# Designing a nanobody against a bacterial HigB toxin

An isoleucine on a β-strand is the landmark of this site: the starting nanobody both hydrogen-bonds to its backbone and gathers hydrophobic side chains around it. It belongs to the target, a HigB family toxin from a bacterial type II toxin-antitoxin system.

Target sequence: MHWYRTLKSAQVGSFAELRALFPSADQVGSLTVFNIGGNTARLIAAVHYNRQKVYIRAVLTHAEYDKGAWKE

Starting nanobody: EVQLVESGGGLVQAGGFLRLSCELRGSKLSDNNIAWFRQAPGKEREFVAGMFNLEVYMEFVKGRFTISRDNAKSTVYLQMSSLKPEDTAIYFCARMPRPGISISASDAEYWGRGTQVTVSS

Co-folded model of the target and the binder:
Amino acid sequence: MHWYRTLKSAQVGSFAELRALFPSADQVGSLTVFNIGGNTARLIAAVHYNRQKVYIRAVLTHAEYDKGAWKE
Amino acid sequence: EVQLVESGGGLVQAGGFLRLSCELRGSKLSDNNIAWFRQAPGKEREFVAGMFNLEVYMEFVKGRFTISRDNAKSTVYLQMSSLKPEDTAIYFCARMPRPGISISASDAEYWGRGTQVTVSS
Repeated sequence: MHWYRTLKSAQVGSFAELRALFPSADQVGSLTVFNIGGNTARLIAAVHYNRQKVYIRAVLTHAEYDKGAWKE
Repeated sequence: EVQLVESGGGLVQAGGFLRLSCELRGSKLSDNNIAWFRQAPGKEREFVAGMFNLEVYMEFVKGRFTISRDNAKSTVYLQMSSLKPEDTAIYFCARMPRPGISISASDAEYWGRGTQVTVSS
């Protein structure tokens, strides 16, 4: 299932609704973490449900993600 | 055949504004994912913003750049404000794959020729 296609076809108003479509998505504070590339990378984004905008902070390797610098 | 034509680049002072245009020829704009990338000297092309039926931005342009479209003119715009010298680059528009979202330059199907943006201090 494509990340874009899922968001397009079912307007997502909350993290709970997002998680129903992307079960491996995780919310960390105001940020949403997606597994991409067959679980080889993490896409870190702020998702603004009311305006349907996405701000991508980073795409990280698993090792970079585990260091936690993206939280800052 | 599909063509992407960028315009609107130029020289501006820091804090200034530019609006880049990307005209899509040969296809209906609403059927296409169009994104802006930029390439500074000696660096790789990097994703800036894309129109994927929703607006996707890199965080480093949040509050400064806005992507929009005009289907009647078959054009995607990048409105740039609060420009910084580090925004200096050649800006390219690209057609990105459908369905889904990709921010990788290697996934681009077509590129425009680019338009230079130079921000002086």

That isoleucine is target I56, with residues numbered sequentially along each chain rather than by an antibody scheme. The binder's CDR2 pairs with this strand through backbone hydrogen bonds, while CDR3 touches the surface nearby. Each round alters the parent sequence, the best design so far. Nothing was measured; every structure and effect comes from a prediction model.

## Round 1

N53Y, Y57V and E59D all fall in CDR2. Binder N53 touches target K8, Y57 lies against target Y55 and bonds to the strand, and E59 forms a salt bridge with target R57. The variant comes out behind in the prediction. It has no reliable placement, so contacts cannot explain the loss.

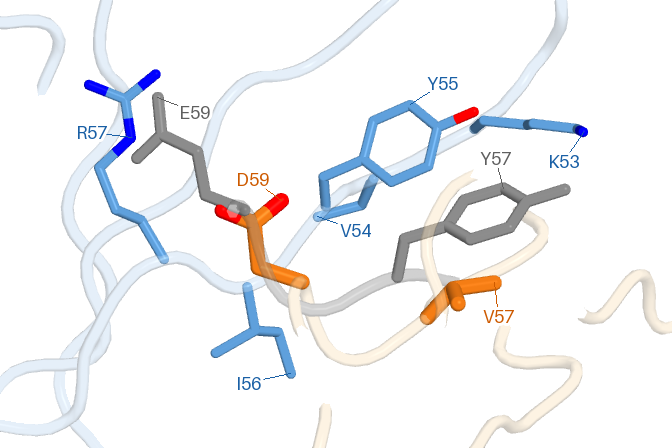
Y57V and E59D near target Y55, I56 and R57, with old side chains gray, new ones orange and target residues blue. The close-ups each come from a single predicted structure, whose polar contacts are dashed; only those that persist from model to model count as bonds in the text.

## Round 2

M58L alters a CDR2 contact with target I56. In CDR3, G100R replaces a glycine grazing target Y4 and R5, and I101S an isoleucine against target W3 and Y4. Together they are expected to hurt greatly. The pose becomes uncertain, perhaps because serine covers aromatic rings poorly and arginine brings like charge near target R5.

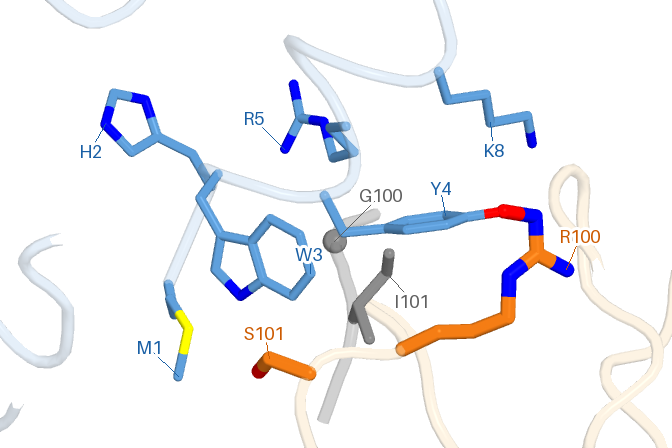
I101S and G100R near target W3, Y4 and R5.

## Round 3

L54F replaces a CDR2 leucine touching target Q52 and V54, E59D shortens the partner of target R57, and E109D alters a noncontacting CDR3 residue. These changes are predicted to strengthen binding and enter the parent sequence.

The binder shifts, and F54 now also reaches target V12, V47, Y49 and K53. Binder V56 gains target V54, and I103 gains target L43. The salt bridges to target K53 and R57 disappear, as does the contact with target W3. Burying a ring in a largely hydrophobic pocket plausibly outweighs those losses, although F54 is not tested alone.

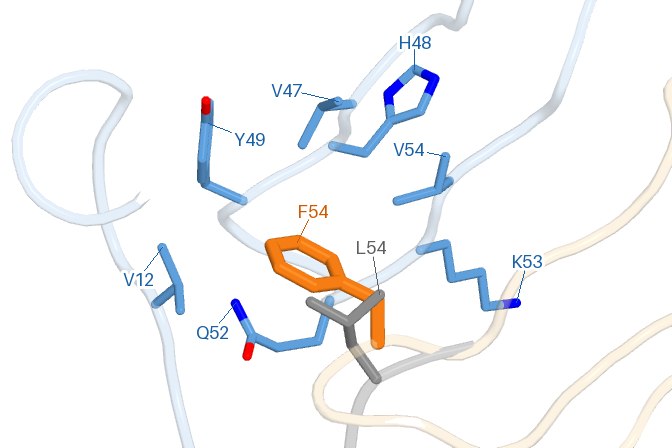
L54F among target V12, V47, Y49 and V54, with the old binder laid onto the new pose.

## Round 4

F54T replaces the pocket ring, Y57L the tyrosine against target Y55, and G100T a glycine now brushing target F22. The result is far inferior by the score. No dependable pose emerges; losing two aromatic surfaces is a possible cause.

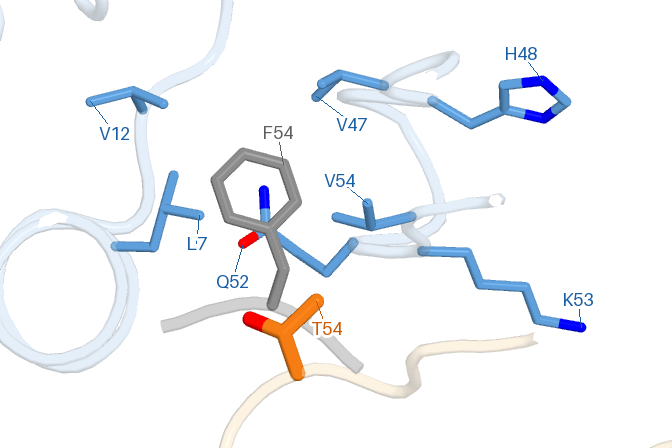
F54T near target V12, V47 and V54.

## Round 5

F54I puts isoleucine at the pocket position. With it come D31G, at a noncontacting CDR1 site, and I103L, where CDR3 meets target L43 and I56. Binding is predicted to weaken sharply. The binder cannot be placed with confidence, though a β-branched chain may be a poor substitute for a flat ring.

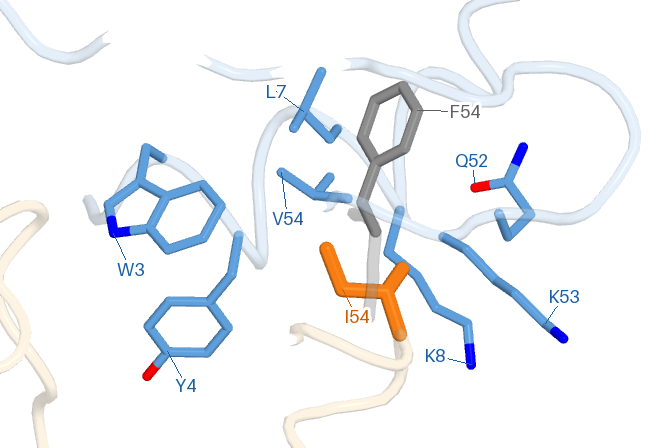
F54I near target Q52, K53 and V54.

## Round 6

E55G and D59T alter two strand-pairing residues, the first resting on target K53 and the second on target I56 and R57. The pair is expected to hurt. Binder G55 keeps its backbone bonds but loses the packing, while T59 loses its bond to target I56. Despite contacts gained elsewhere, the paired strand is probably less secure.

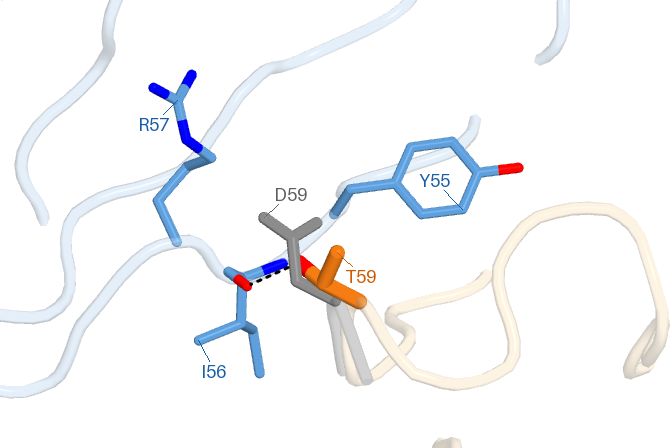
D59T beside target Y55, I56 and R57.

## Round 7

F54L returns the pocket residue to leucine, while S106D and D109P alter CDR3 positions with no lasting contact. This design comes out far behind in the prediction. The pose moves, and binder L54 holds only target V54. An underfilled pocket may be responsible, and proline could also reshape CDR3.

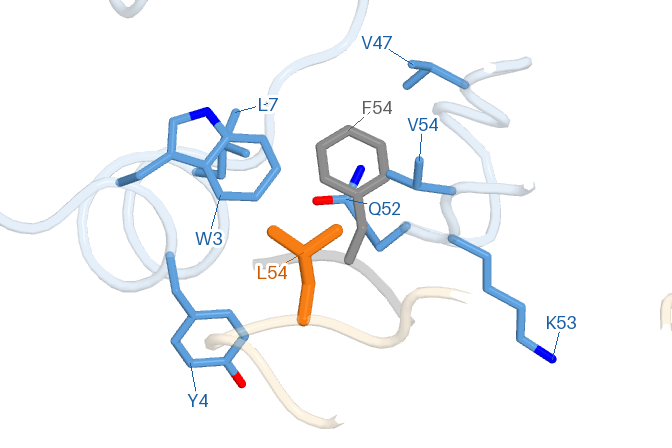
F54L near target V47, Q52 and V54.

## Round 8

V56W enlarges a CDR2 residue lying against target V54 and I56. N32S in CDR1 and F52S in CDR2 replace residues without steady contacts. The variant is superior by the score and becomes the parent sequence.

Binder W56 keeps both neighbours and extends to target F34. Binder F54 adds target L18 and Y57 adds target K53, while I103 leaves target I56. The broad indole likely covers hydrophobic surface beyond valine's reach, though the serines may contribute too.

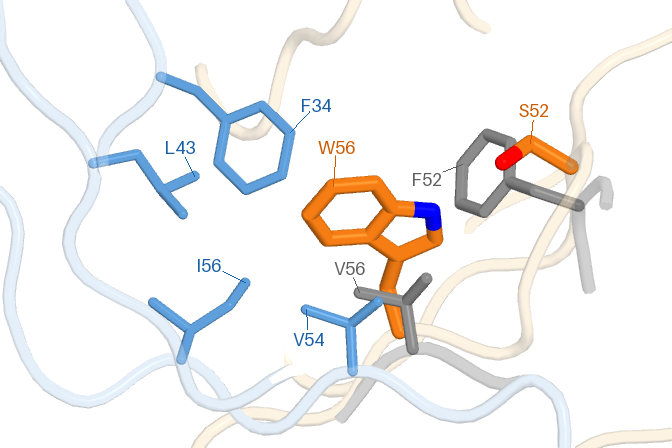
V56W and F52S with target F34, L43, V54 and I56.

## Round 9

F54I changes the pocket residue, and M58I the methionine against target I56. A large weakening of binding is predicted. Binder I54 loses target L18, V47 and Y49, and I58 scarcely reaches target I56. Both replacements seem too short, and a restored salt bridge to target K53 does not compensate.

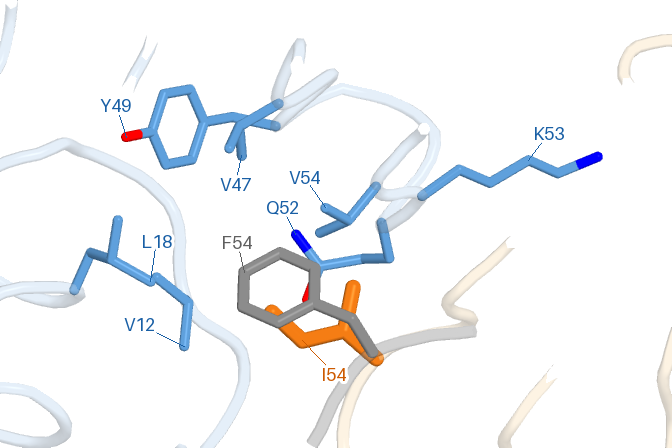
F54I among target V12, L18, V47 and Y49.

## Round 10

F54L and W56V restore the starting residues at the pocket and beside target F34, while N53G removes a side chain skimming target A10, L21 and Q52. The combination is inferior by the score. In a shifted pose, binder L54 touches only target Q52, V56 misses target F34, and G53 has no steady partner. Less hydrophobic burial is the likely cost.

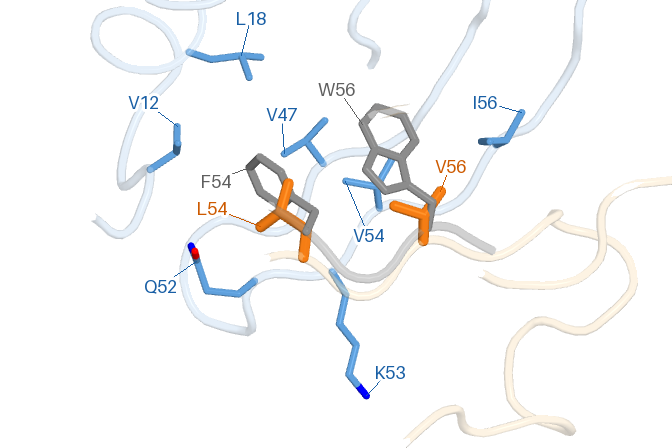
F54L and W56V near target V47, Q52, V54 and I56.

## Round 11

E55Y replaces a strand residue against target K53, Y57I one against target K53 and Y55, and G100S the glycine near target F22. These changes are expected to hurt badly. Without a trustworthy pose, the cause stays open, though isoleucine may not reproduce tyrosine's broad contact across the strands.

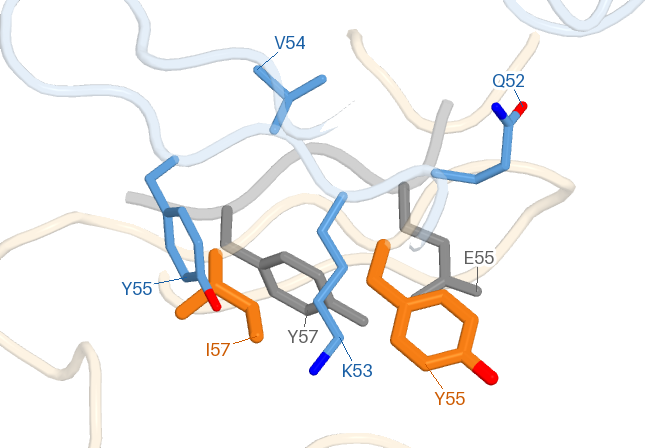
Y57I and E55Y near target K53 and Y55.

## Round 12

F54L at the pocket is paired with M58I beside target I56. The design comes out behind in the prediction. Binder L54 retains target V12, Q52 and V54, while I58 only grazes target I56. The loss is milder than in round 9, which differs only at binder position 54, suggesting that leucine fits better than isoleucine.

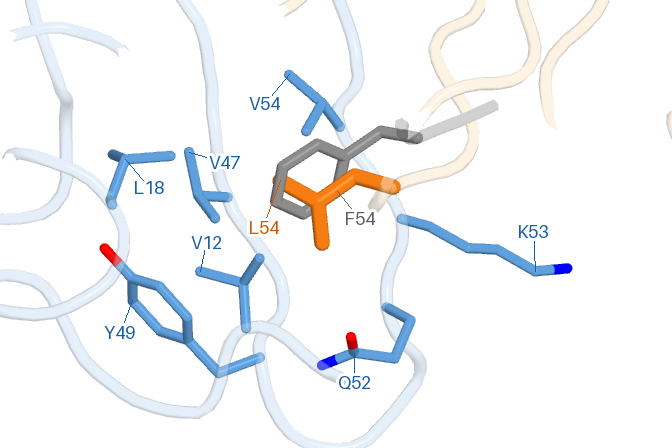
F54L among target V12, L18, V47 and Y49.

## Round 13

Here the pocket change F54L joins E55T, beside target K53, and M58F, beside target I56. By the score, the variant is much inferior. Binder F58 adds target V59, but T55 loses target K53 and L54 again misses target L18, V47 and Y49. The added contact apparently cannot repay those losses.

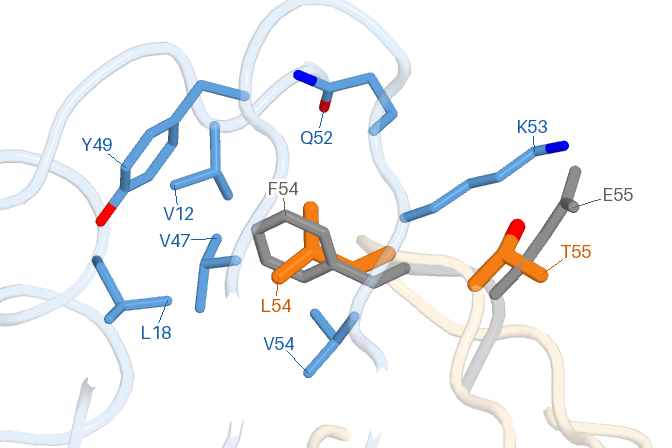
F54L and E55T near target V47, Y49 and K53.

## Round 14

F54M offers the pocket a flexible chain, and E55Q removes the charge next to target K53. The prediction is essentially level, so the parent sequence stays. Binder M54 touches target V12, V47, Q52 and V54, and Q55 preserves glutamate's contacts. Unbranched methionine may reach far enough to stand in for the ring, and the charge appears dispensable.

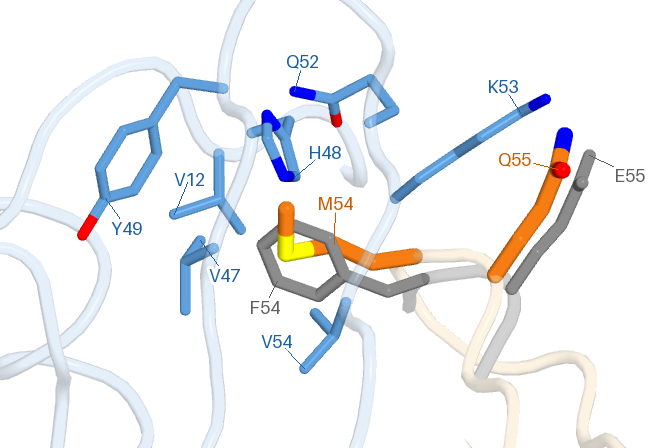
F54M and E55Q near target V12, V47, K53 and V54.

## Round 15

In CDR3, P99H replaces a proline with no steady contact, and G100Q the glycine that brushes target F22. The pair is expected to help, and both changes join the parent sequence. Neither new residue touches the target consistently, so contacts do not explain the gain; altered loop shape is one possibility.

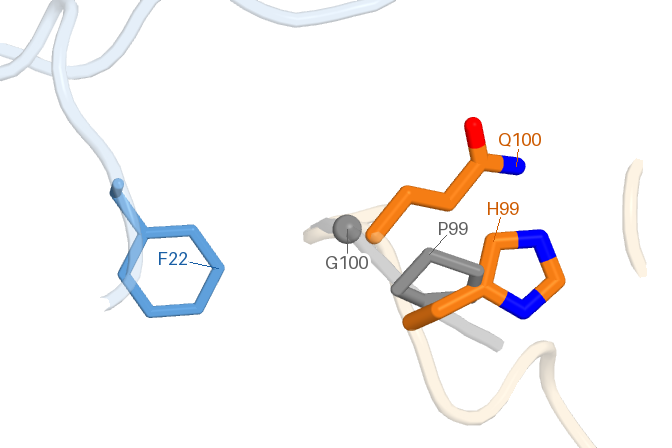
P99H and G100Q with target F22.

## Round 16

F54L, Y57V and I103V shrink the residues at the pocket, against target Y55 and against target V59, respectively. They are predicted to weaken binding greatly. No convincing pose is found, possibly because packing is trimmed in several places at once.

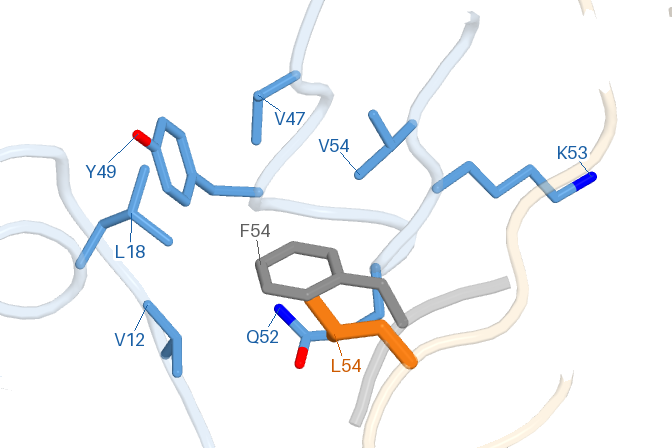
F54L near target V12, L18 and V47, with the variant laid onto the earlier pose.

## Round 17

E55S, Y57P and D59F replace the residues whose backbones bond to target Q52, V54 and I56. The prediction puts this variant far behind. Its placement is unresolved, but proline lacks an amide hydrogen and would likely interrupt strand pairing.

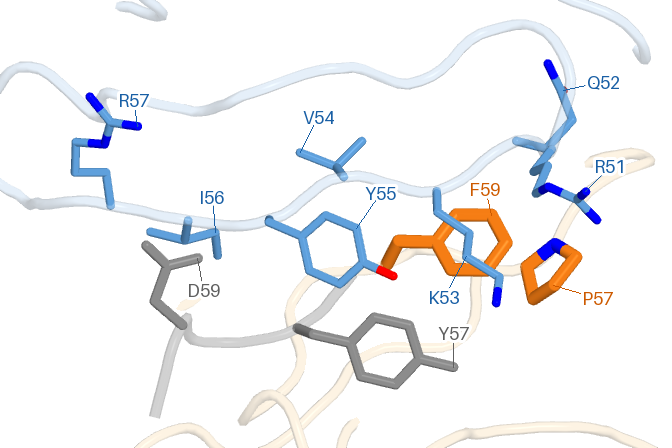
D59F and Y57P along target V54, Y55 and I56, with the variant laid onto the earlier pose.

## Round 18

F54G removes the pocket side chain, and I101F enlarges a CDR3 residue touching target F22, F34 and I36. This is expected to hurt severely. The binder shifts, with G54 just grazing target Q52 and F101 keeping only target F22. New contacts with target Y4, K8 and R57 seem unable to offset the lost hydrophobic packing.

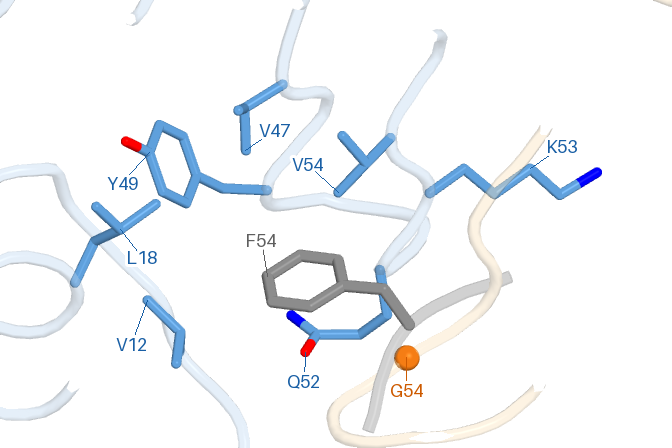
F54G near target V12, L18, V47 and Y49.

## What this target wants

The best design is the parent sequence from round 15, carrying N32S, F52S, L54F, V56W, E59D, P99H, G100Q and E109D. It comes out far ahead of the start in the prediction, and its interface is modelled with moderate confidence.

Final nanobody: EVQLVESGGGLVQAGGFLRLSCELRGSKLSDSNIAWFRQAPGKEREFVAGMSNFEWYMDFVKGRFTISRDNAKSTVYLQMSSLKPEDTAIYFCARMPRHQISISASDADYWGRGTQVTVSS

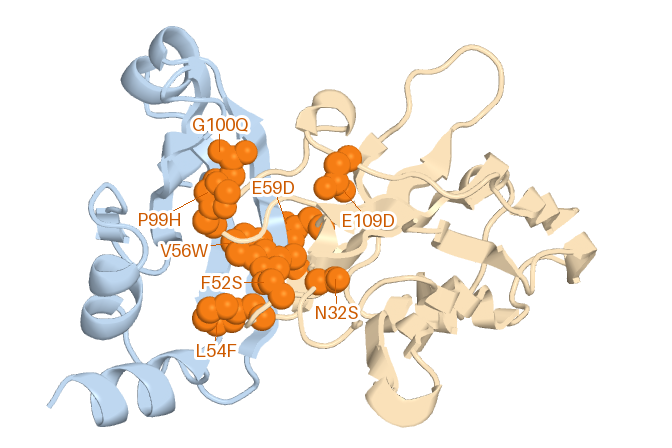
The final complex, with the target pale blue, the binder pale orange and side chains that differ from the start as orange spheres.

The predictions favor a CDR2 strand whose positions 55, 57 and 59 make backbone bonds to target Q52, V54 and I56, with large hydrophobic side chains in between. Binder position 54 suits phenylalanine, or possibly methionine, in the pocket lined by target V12, L18, V47 and Y49. Tryptophan at binder position 56 reaches target F34, tyrosine at 57 lies against target Y55, and methionine at 58 covers target I56.

Around this core, CDR3 isoleucines 101 and 103 cover target F22, F34, I36 and V59, while framework F47 and K62 touch target I56 and Y55, respectively. Salt bridges appear optional, since the final interface has none.

The predictions disfavor small or branched residues at binder position 54, loss of the aromatic ring at 57, and glycine or proline within the paired strand. Because the changes come in groups, these preferences are inferences, best supported at position 54.